# Reading an antibody interface on lysozyme 3, mutation by mutation

The target was invertebrate-type lysozyme 3 from Caenorhabditis elegans: DCLHCICMRESGCKPIGCNMDVGSLSCGYYQIKLPYYEDCGQPTKKSGETTEAAWKRCANDLSCATTCVENYYNRYKSQCAGTGQGACEVMARNHNGGPQGCKHSGTLGYWNGIKSCCGCS

The starting binder was an antibody Fv: VH: QLQLQESGPGLVKPSETLTLTCTVSGGSVNKPGYEWVWIRQPPGKGLEWIGHIELGGITEYNPSLKSRVTVSVDTSKNQFSLKLNSVAATDTALYYCARLYLKQGEYGFDIWGQGTLVTVSS VL: QSALTQPASVSGSPGQSITISCTGTSSDIGDYNAVSWYQQHPGKAPELMIYKVSRRPSGVSDRFSGSKSGNTASLTISGLQAEDEADYYCSSPSGDVPVVFGGGTKLTVL

Predicted complex (target, then binder):
Amino acid sequence: DCLHCICMRESGCKPIGCNMDVGSLSCGYYQIKLPYYEDCGQPTKKSGETTEAAWKRCANDLSCATTCVENYYNRYKSQCAGTGQGACEVMARNHNGGPQGCKHSGTLGYWNGIKSCCGCS
Amino acid sequence: QLQLQESGPGLVKPSETLTLTCTVSGGSVNKPGYEWVWIRQPPGKGLEWIGHIELGGITEYNPSLKSRVTVSVDTSKNQFSLKLNSVAATDTALYYCARLYLKQGEYGFDIWGQGTLVTVSS
Amino acid sequence: QSALTQPASVSGSPGQSITISCTGTSSDIGDYNAVSWYQQHPGKAPELMIYKVSRRPSGVSDRFSGSKSGNTASLTISGLQAEDEADYYCSSPSGDVPVVFGGGTKLTVL
Repeated sequence: DCLHCICMRESGCKPIGCNMDVGSLSCGYYQIKLPYYEDCGQPTKKSGETTEAAWKRCANDLSCATTCVENYYNRYKSQCAGTGQGACEVMARNHNGGPQGCKHSGTLGYWNGIKSCCGCS
Repeated sequence: QLQLQESGPGLVKPSETLTLTCTVSGGSVNKPGYEWVWIRQPPGKGLEWIGHIELGGITEYNPSLKSRVTVSVDTSKNQFSLKLNSVAATDTALYYCARLYLKQGEYGFDIWGQGTLVTVSS
Repeated sequence: QSALTQPASVSGSPGQSITISCTGTSSDIGDYNAVSWYQQHPGKAPELMIYKVSRRPSGVSDRFSGSKSGNTASLTISGLQAEDEADYYCSSPSGDVPVVFGGGTKLTVL
């Protein structure tokens, strides 16, 4: 399915911890960065917990990280409405390229990889 | 730490094929989230994207060069390569290989080779 | 086809601040927050200075800052030093192609 293919492409679908990419950390199953976690509504964040701690814990928990990816998709999919793209294409391209990813050709290679993995649309 | 090194001929005759290779050390061409890129810079001019290849063999090319260019990867040698067919004097340039990072809207060529000058002359 | 417009040259004195512009369209700089900036000293490869409009990679001085307004991105260098003399390029993905570079700006420190 779409989410599994994104998970596989980002980390081999494993809780690989955090790694530095061009001066900012990417964490876990979907290689989520802190601003992404903030945009996806900070699932499972506890009262009194820092956003940074919640993000790192969520990114390395498959259920929480998947919820974050779904929330990010739902938050930004309306910006893609006129493109005719299916849900998986929007999800993958915005995951890769940010809120406007579905509109820029720089994300097409990423999408073609996800499409090939799952046959989704 | 990851490094990129271009190799290939410095001189190519018109109408021939230019082949360049970029050797990746301190990391793998087979790592997700990265694209392996060829960029050139004609003497005294700016940077021009040629094309790139990513995990799974997916390629994208500059439309102005697409009919003449092929980018490929050899994971067993940890290398990626450029072929440019039917070269002319206007293909004389400094050729760079580079790594493109695109992840969650973060975009940049974060690692570059030193560049190799290719002159097209009869 | 798609190109980002930069001034051919800018100059400044040590200690001053200067700004280099990079103008595109709504389909690259305007709608897409992915502008990056590169410094290239003579005979050297370009080096990433700014990404995602305003972010600095590790090791880049906070004298370098980036911003965007409408379809124009800007690189600002404060406290100019002799070693800032170089060529500077902007880049962005666009709706048409995944990589577009600006024409480059030569910075001279007088």

Binder residues carry H: for the heavy chain or L: for the light chain, and residues without a prefix belong to the target. Numbering runs sequentially along each chain and follows no antibody scheme. All structures and binding effects here were computed rather than measured, so they may be mistaken.

In the starting model, CDR-H3 lay against D21, V22, S24, the stretch from Q31 to K33, Y36 and N96. CDR-H1 and CDR-H2 both reached R9, and CDR-H2 also met the helix bearing G109 and N112. On the light chain, CDR-L1 rested on the loop residues Q100 and H104, while the CDR-L3 backbone hydrogen-bonded to S105.

## CDR-L3, CDR-L1 and CDR-H2

L:G95T was predicted to leave binding about where it started. The glycine in CDR-L3 had only grazed K103 and S105, whereas the threonine hydrogen-bonded to the K103 backbone and used its own backbone to bond with S105. Elsewhere, L:Y32 lost its contact with Q100. The new bonds brought no clear net gain, and the starting design stayed in place.

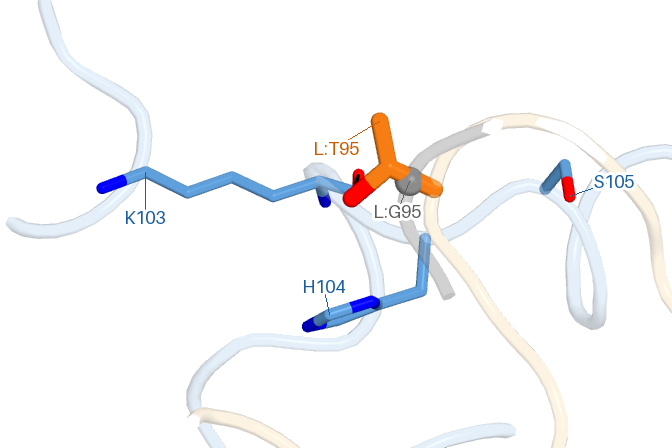
L:G95T beside target K103, H104 and S105, with the old side chain in gray, the new one in orange and target residues in blue. Dashes in these pictures mark polar contacts in a single prediction; the text counts only contacts that most of the models share.

The pair H:L55Y/L:Y32F was predicted to improve binding. In CDR-H2, the tyrosine rested against R9, which the leucine had hardly reached, and an aromatic ring does offer arginine a broad surface. In CDR-L1, phenylalanine kept the contacts with Q100 and H104 and added K103. Either mutation could have been responsible, and both were carried forward as the best design so far.

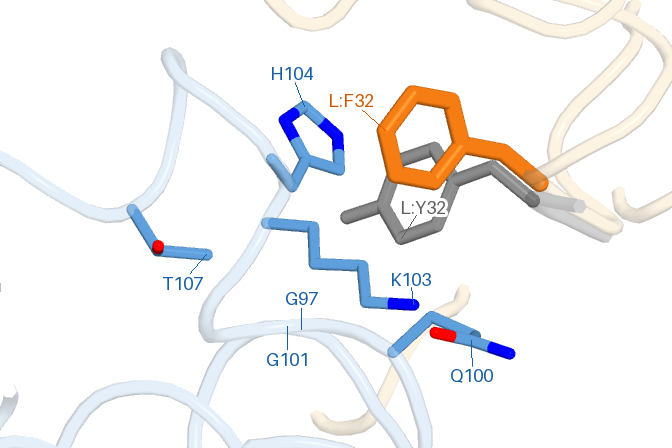
L:Y32F among target residues including Q100, K103 and H104.

With L:P98H, predicted binding fell sharply. The CDR-L3 proline had sat at the fringe of S105 and G106. Histidine made fuller contact with G106, but H:Q104 came away from I32 and L:F32 from Q100. Proline restricts the backbone, so its value may have lain in shaping the loop. It was retained.

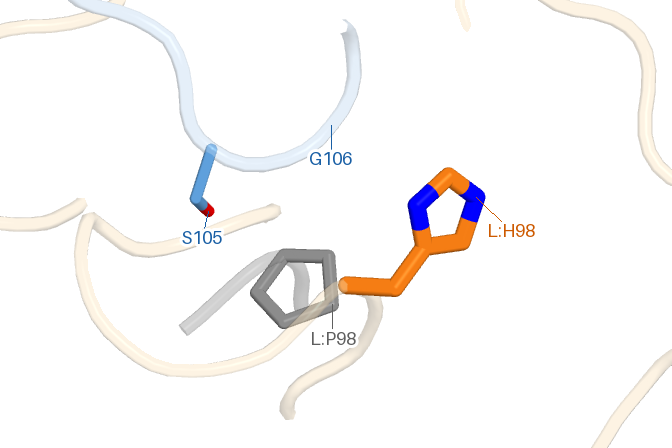
L:P98H next to target S105 and G106.

## CDR-H3 around K33 and N96

H:I58Q/H:Q104Y was predicted to impair binding severely, and the variant could not be placed reliably on the target. H:I58 had rested on G109. H:Q104 had fitted against I32 and Y36 while hydrogen-bonding to the backbones of Q31 and K33. A bulky tyrosine would struggle to copy that amide's bonding pattern, although the pair could not show which mutation did the damage. Neither was kept.

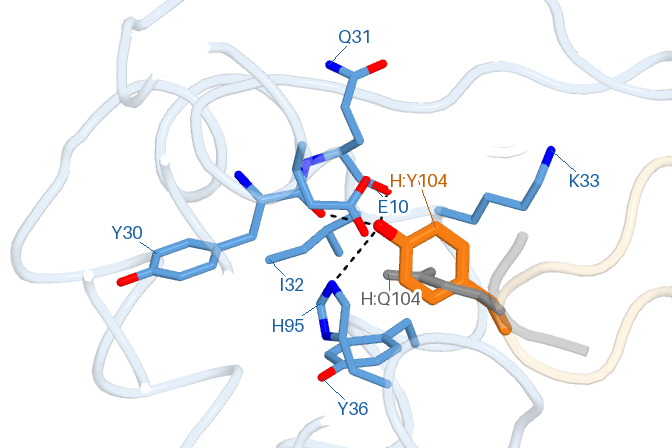
H:Q104Y with target residues including Q31, I32, K33 and Y36.

One position along, H:G105K also brought a large predicted loss and was dropped. The glycine had formed a backbone-to-backbone hydrogen bond with N96, and the lysine variant gave no trustworthy binding geometry. Glycine permits close approach and unusual backbone angles, either of which a long side chain could have spoiled.

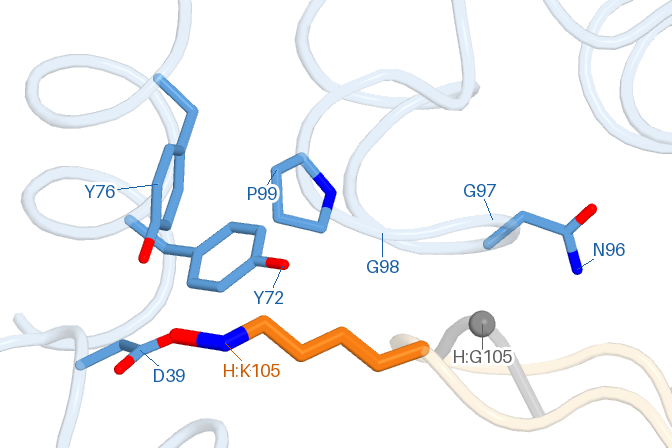
H:G105K with target residues including N96, G97, G98 and P99.

The charge reversal H:K103E was predicted to impair binding greatly. The lysine had lain against D21 and formed a salt bridge with it. Glutamate touched K33, but it gave up that bridge and sat close to the negatively charged E10. Trading attraction for repulsion was the likely cost, and the lysine stayed.

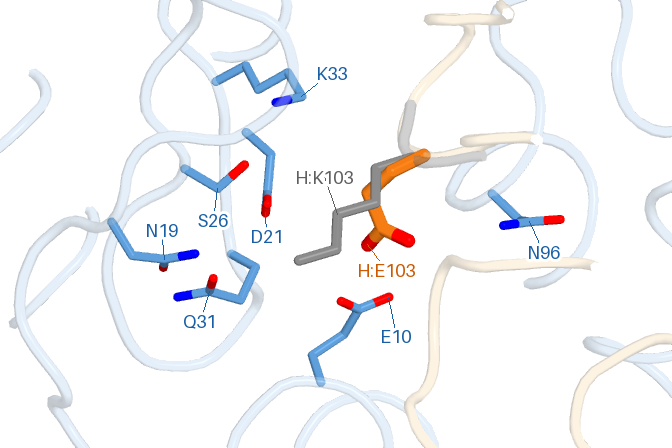
H:K103E amid target residues including E10, D21 and K33.

For H:E106Q, the prediction was again much weaker binding. The glutamate had made a salt bridge with K33 and a hydrogen bond to S24. Glutamine, similar in shape but neutral, still leaned on K33 yet made neither bond, and H:Y101 also lost its hydrogen bond to K33. This suggested that the charge itself mattered, and the variant was set aside.

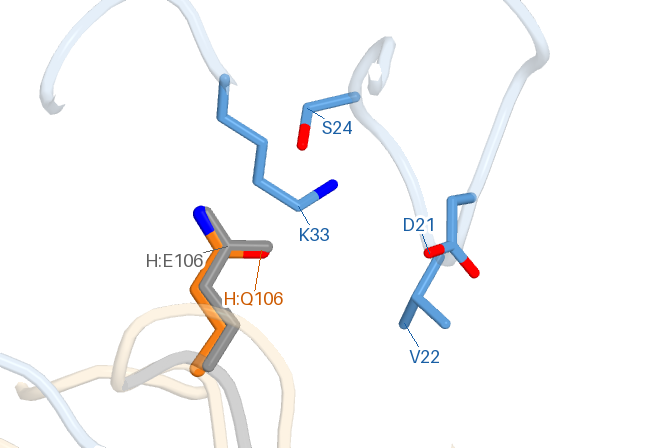
H:E106Q near target D21, V22, S24 and K33.

## R9 and the stretch from Q100 to S105

H:Y55F made little difference to predicted binding. Phenylalanine lay against R9 just as tyrosine had, which implied that the hydroxyl contributed little at this CDR-H2 position. The best design so far kept its tyrosine.

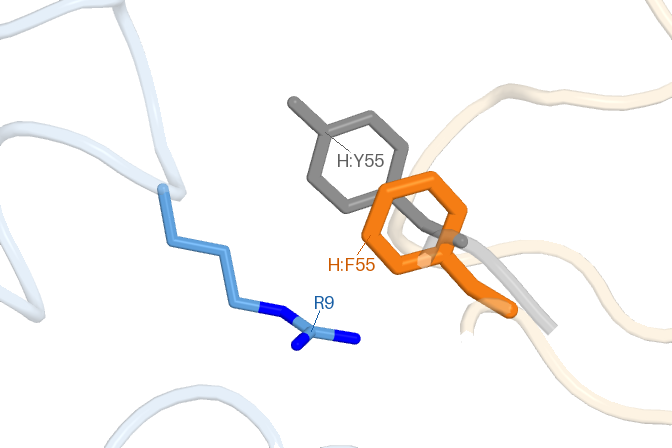
H:Y55F alongside target R9.

L:F32S/L:D96L was predicted to impair binding heavily, with no dependable model of the complex. L:F32 had covered Q100, K103 and H104, while L:D96 in CDR-L3 had only brushed S105. Serine removed most of an aromatic surface, and leucine put a greasy group where a charge had been. Their effects could not be separated, and both were discarded.

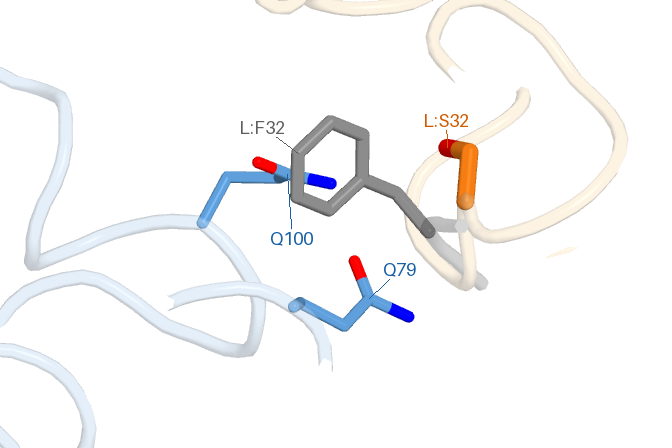
L:F32S with target Q79 and Q100, shown with the old binder superimposed on the new pose.

Predicted binding held roughly level with L:F32N/L:G95I. Asparagine let go of Q100 and K103 but stayed against H104 and hydrogen-bonded to it, perhaps making up for the missing ring. Isoleucine, like the glycine before it, only skimmed K103 and S105. Position 32 could evidently do without an aromatic residue in this setting, but the pair was not adopted.

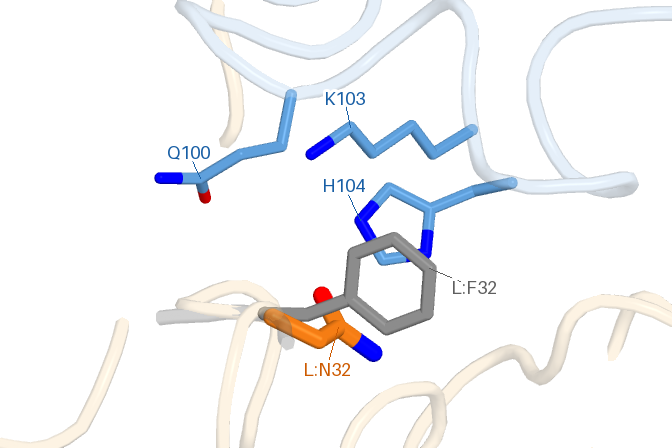
L:F32N facing target Q100, K103 and H104.

L:G95T, now tried on top of H:L55Y/L:Y32F, was predicted to improve binding slightly. Both glycine and threonine made only glancing contact with K103 and S105 in this comparison, so the contacts did not explain the gain. The mutation joined the best design so far, though its earlier neutral showing argued against reading much into it.

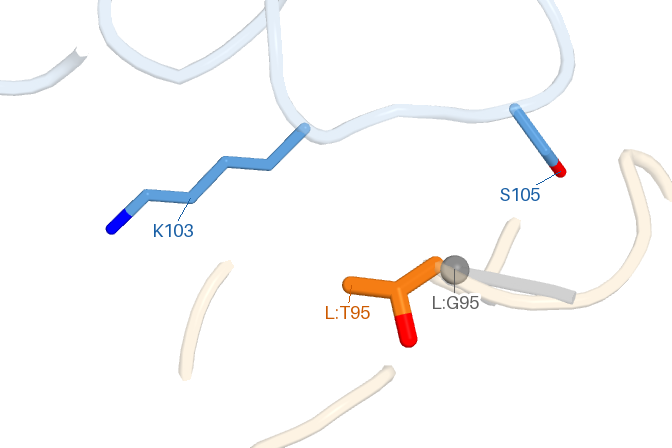
L:G95T close to target K103 and S105.

## Facing the target lysines K33 and K103

H:E106N was predicted to impair binding and was not kept. Asparagine is neutral and shorter than glutamate, and it scarcely reached K33, leaving neither the salt bridge nor the hydrogen bond to S24. As with glutamine, an amide seemed a poor substitute for the carboxylate.

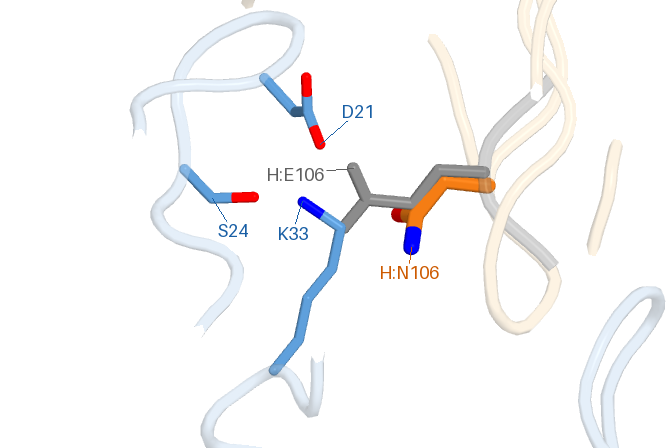
H:E106N with target D21, S24 and K33.

L:D31L improved predicted binding and became part of the best design so far. The aspartate in CDR-L1 had made only faint contact with Q100, whereas leucine settled against both Q100 and K103. Glutamine and lysine have polar tips, but the methylene groups behind those tips can support a nonpolar neighbor. That probably explained why leucine suited this seemingly polar patch.

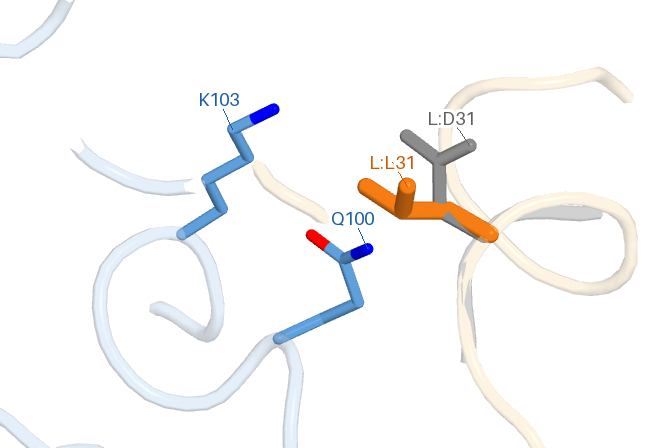
L:D31L beside target Q100 and K103.

## The G109 helix, V22 and H104

H:E54L/L:P57L left predicted binding essentially unchanged. In CDR-H2, leucine rested on G109 as the glutamate had, and in CDR-L2, leucine remained as marginal to V22 as the proline. Elsewhere, H:E60 gained a hydrogen bond to the G109 backbone while L:S94 and L:V97 lost bonds to S105. These shifts may have offset one another, and the pair was left behind.

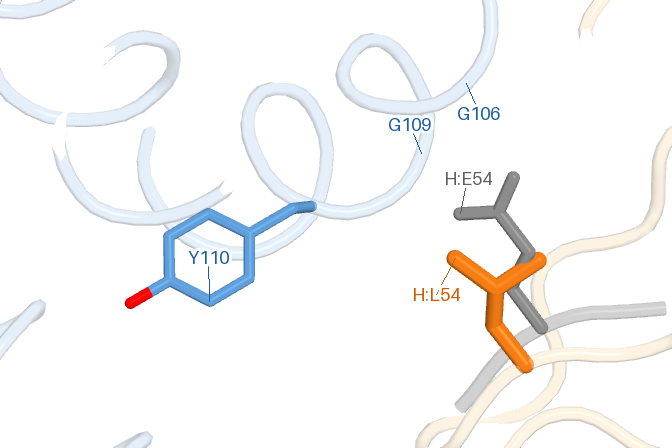
H:E54L near target G106, G109 and Y110.

A large drop in predicted binding followed L:P93R. The proline had sat against H104, and with arginine there the binder found no convincing placement. The long, charged side chain may have crowded this spot, or losing proline may have loosened the CDR-L3 backbone that bonded to S105. The proline stayed.

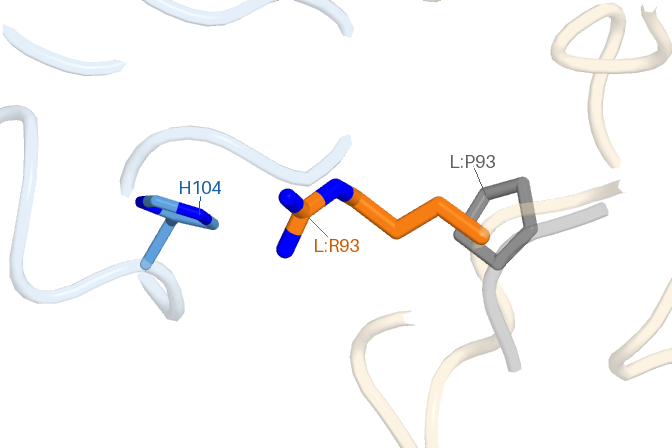
L:P93R and target H104, with the old binder overlaid on the new pose.

## CDR-H3 beside S24, K33 and Y36

H:E106Y was predicted to weaken binding. Tyrosine lay against K33 but supplied neither the salt bridge nor the S24 hydrogen bond. Glutamine, asparagine and tyrosine had all lost those same interactions, which pointed to a need for negative charge beyond mere contact with K33. Glutamate was retained.

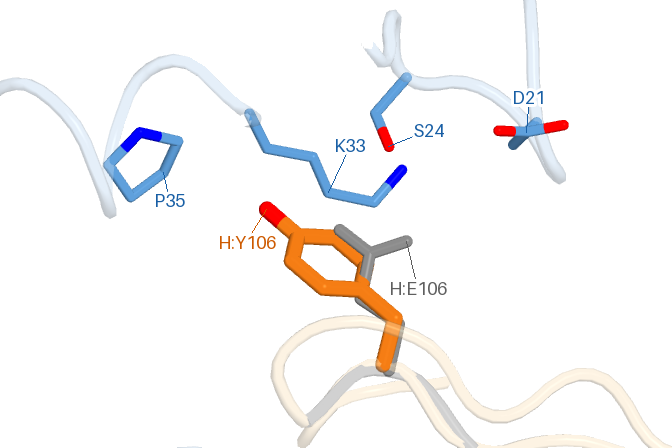
H:E106Y among target D21, S24, K33 and P35.

H:Q104W was predicted to impair binding drastically and yielded no reliable bound structure. The glutamine had nestled against I32, K33 and Y36, bonding through its side chain to the backbones of Q31 and K33, and through its main chain to N96. Tryptophan was probably too large and lacked the amide's paired donor and acceptor. This rejected variant showed that a large aromatic at H:104 could be costly on its own.

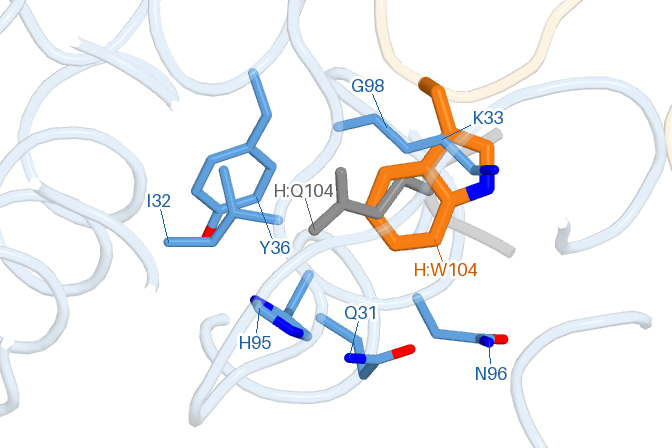
H:Q104W with target residues including Q31, I32, K33, Y36 and N96.

## CDR-L1 and the far end of CDR-H3

With L:L31N, binding was predicted to suffer. Asparagine only grazed Q100 and K103, where leucine had made solid contact, and H:Y34 lost its hydrogen bond to D21. Aspartate and asparagine had now both trailed leucine, supporting the idea that nonpolar surface was useful here. Leucine stayed.

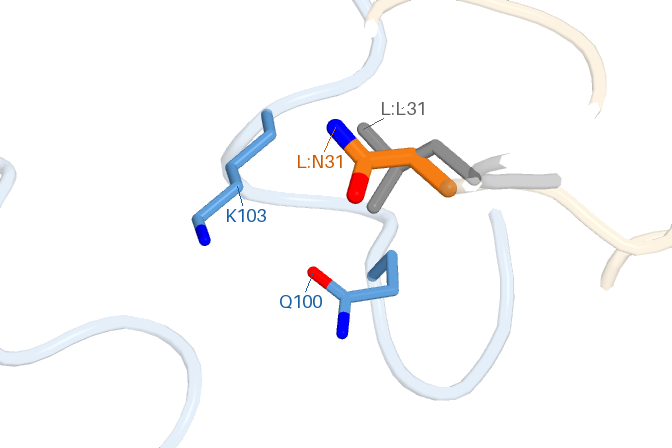
L:L31N next to target Q100 and K103.

H:G108V/L:F32N had no appreciable effect on predicted binding. The CDR-H3 glycine had made no consistent target contact, and valine just reached V22. Asparagine held on to Q100 but lost K103 and H104, while H:Y101 and H:K103 gained hydrogen bonds to D21 and Q31, respectively. Asparagine was thus tolerated again, though once more alongside another mutation, and the pair was not carried forward.

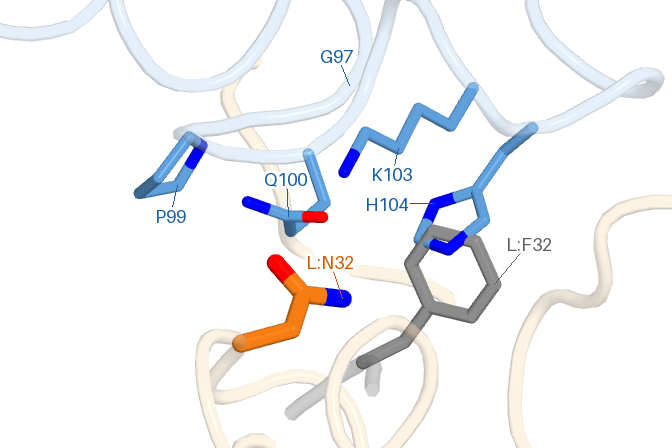
L:F32N with target residues including Q100, K103 and H104.

## The whole interface

The best design overall carried H:L55Y/L:D31L/L:Y32F/L:G95T. It was predicted to bind far better than the starting design, and its interface was modelled with confidence.

Its sequence was: VH: QLQLQESGPGLVKPSETLTLTCTVSGGSVNKPGYEWVWIRQPPGKGLEWIGHIEYGGITEYNPSLKSRVTVSVDTSKNQFSLKLNSVAATDTALYYCARLYLKQGEYGFDIWGQGTLVTVSS VL: QSALTQPASVSGSPGQSITISCTGTSSDIGLFNAVSWYQQHPGKAPELMIYKVSRRPSGVSDRFSGSKSGNTASLTISGLQAEDEADYYCSSPSTDVPVVFGGGTKLTVL

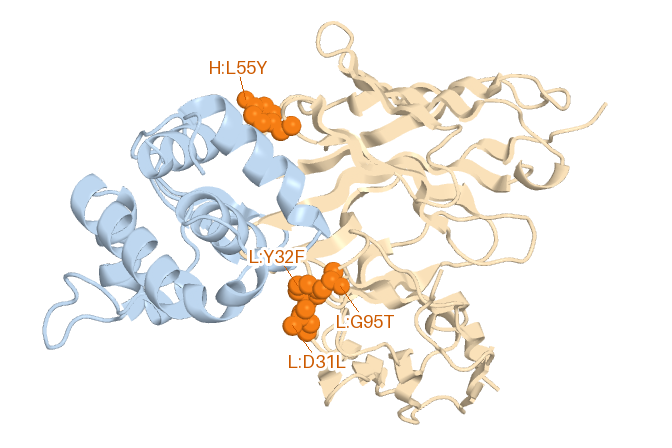
The final complex, with the target in pale blue, the binder in pale orange and side chains that differ from the start as orange spheres.

The predictions favored a CDR-H3 that matched the target closely in charge and size. That meant lysine at H:103 for D21, glutamate at H:106 for K33 and S24, glutamine at H:104 for the backbone of Q31 and K33, and glycine at H:105 beside N96. Reversing the lysine's charge, neutralizing the glutamate or adding bulk between them was predicted to impair binding.

On the light chain, the models preferred a nonpolar side chain at L:31 against Q100 and K103, the clearest gain traced to a single mutation. Phenylalanine suited L:32, although asparagine was tolerated in paired mutations, and threonine offered at most a slight benefit at L:95. Either tyrosine or phenylalanine served at H:55, but the ring's benefit was never isolated, and its R9 contact did not persist in the final model.

In CDR-L3, the predictions favored keeping the prolines at L:93 and L:98, on either side of the backbone that bonded to S105, and avoiding the larger arginine and histidine tried in their place. Overall, they favored preserving that loop's prolines and the polar core of CDR-H3, while adding nonpolar contact against the target's Q100 and K103.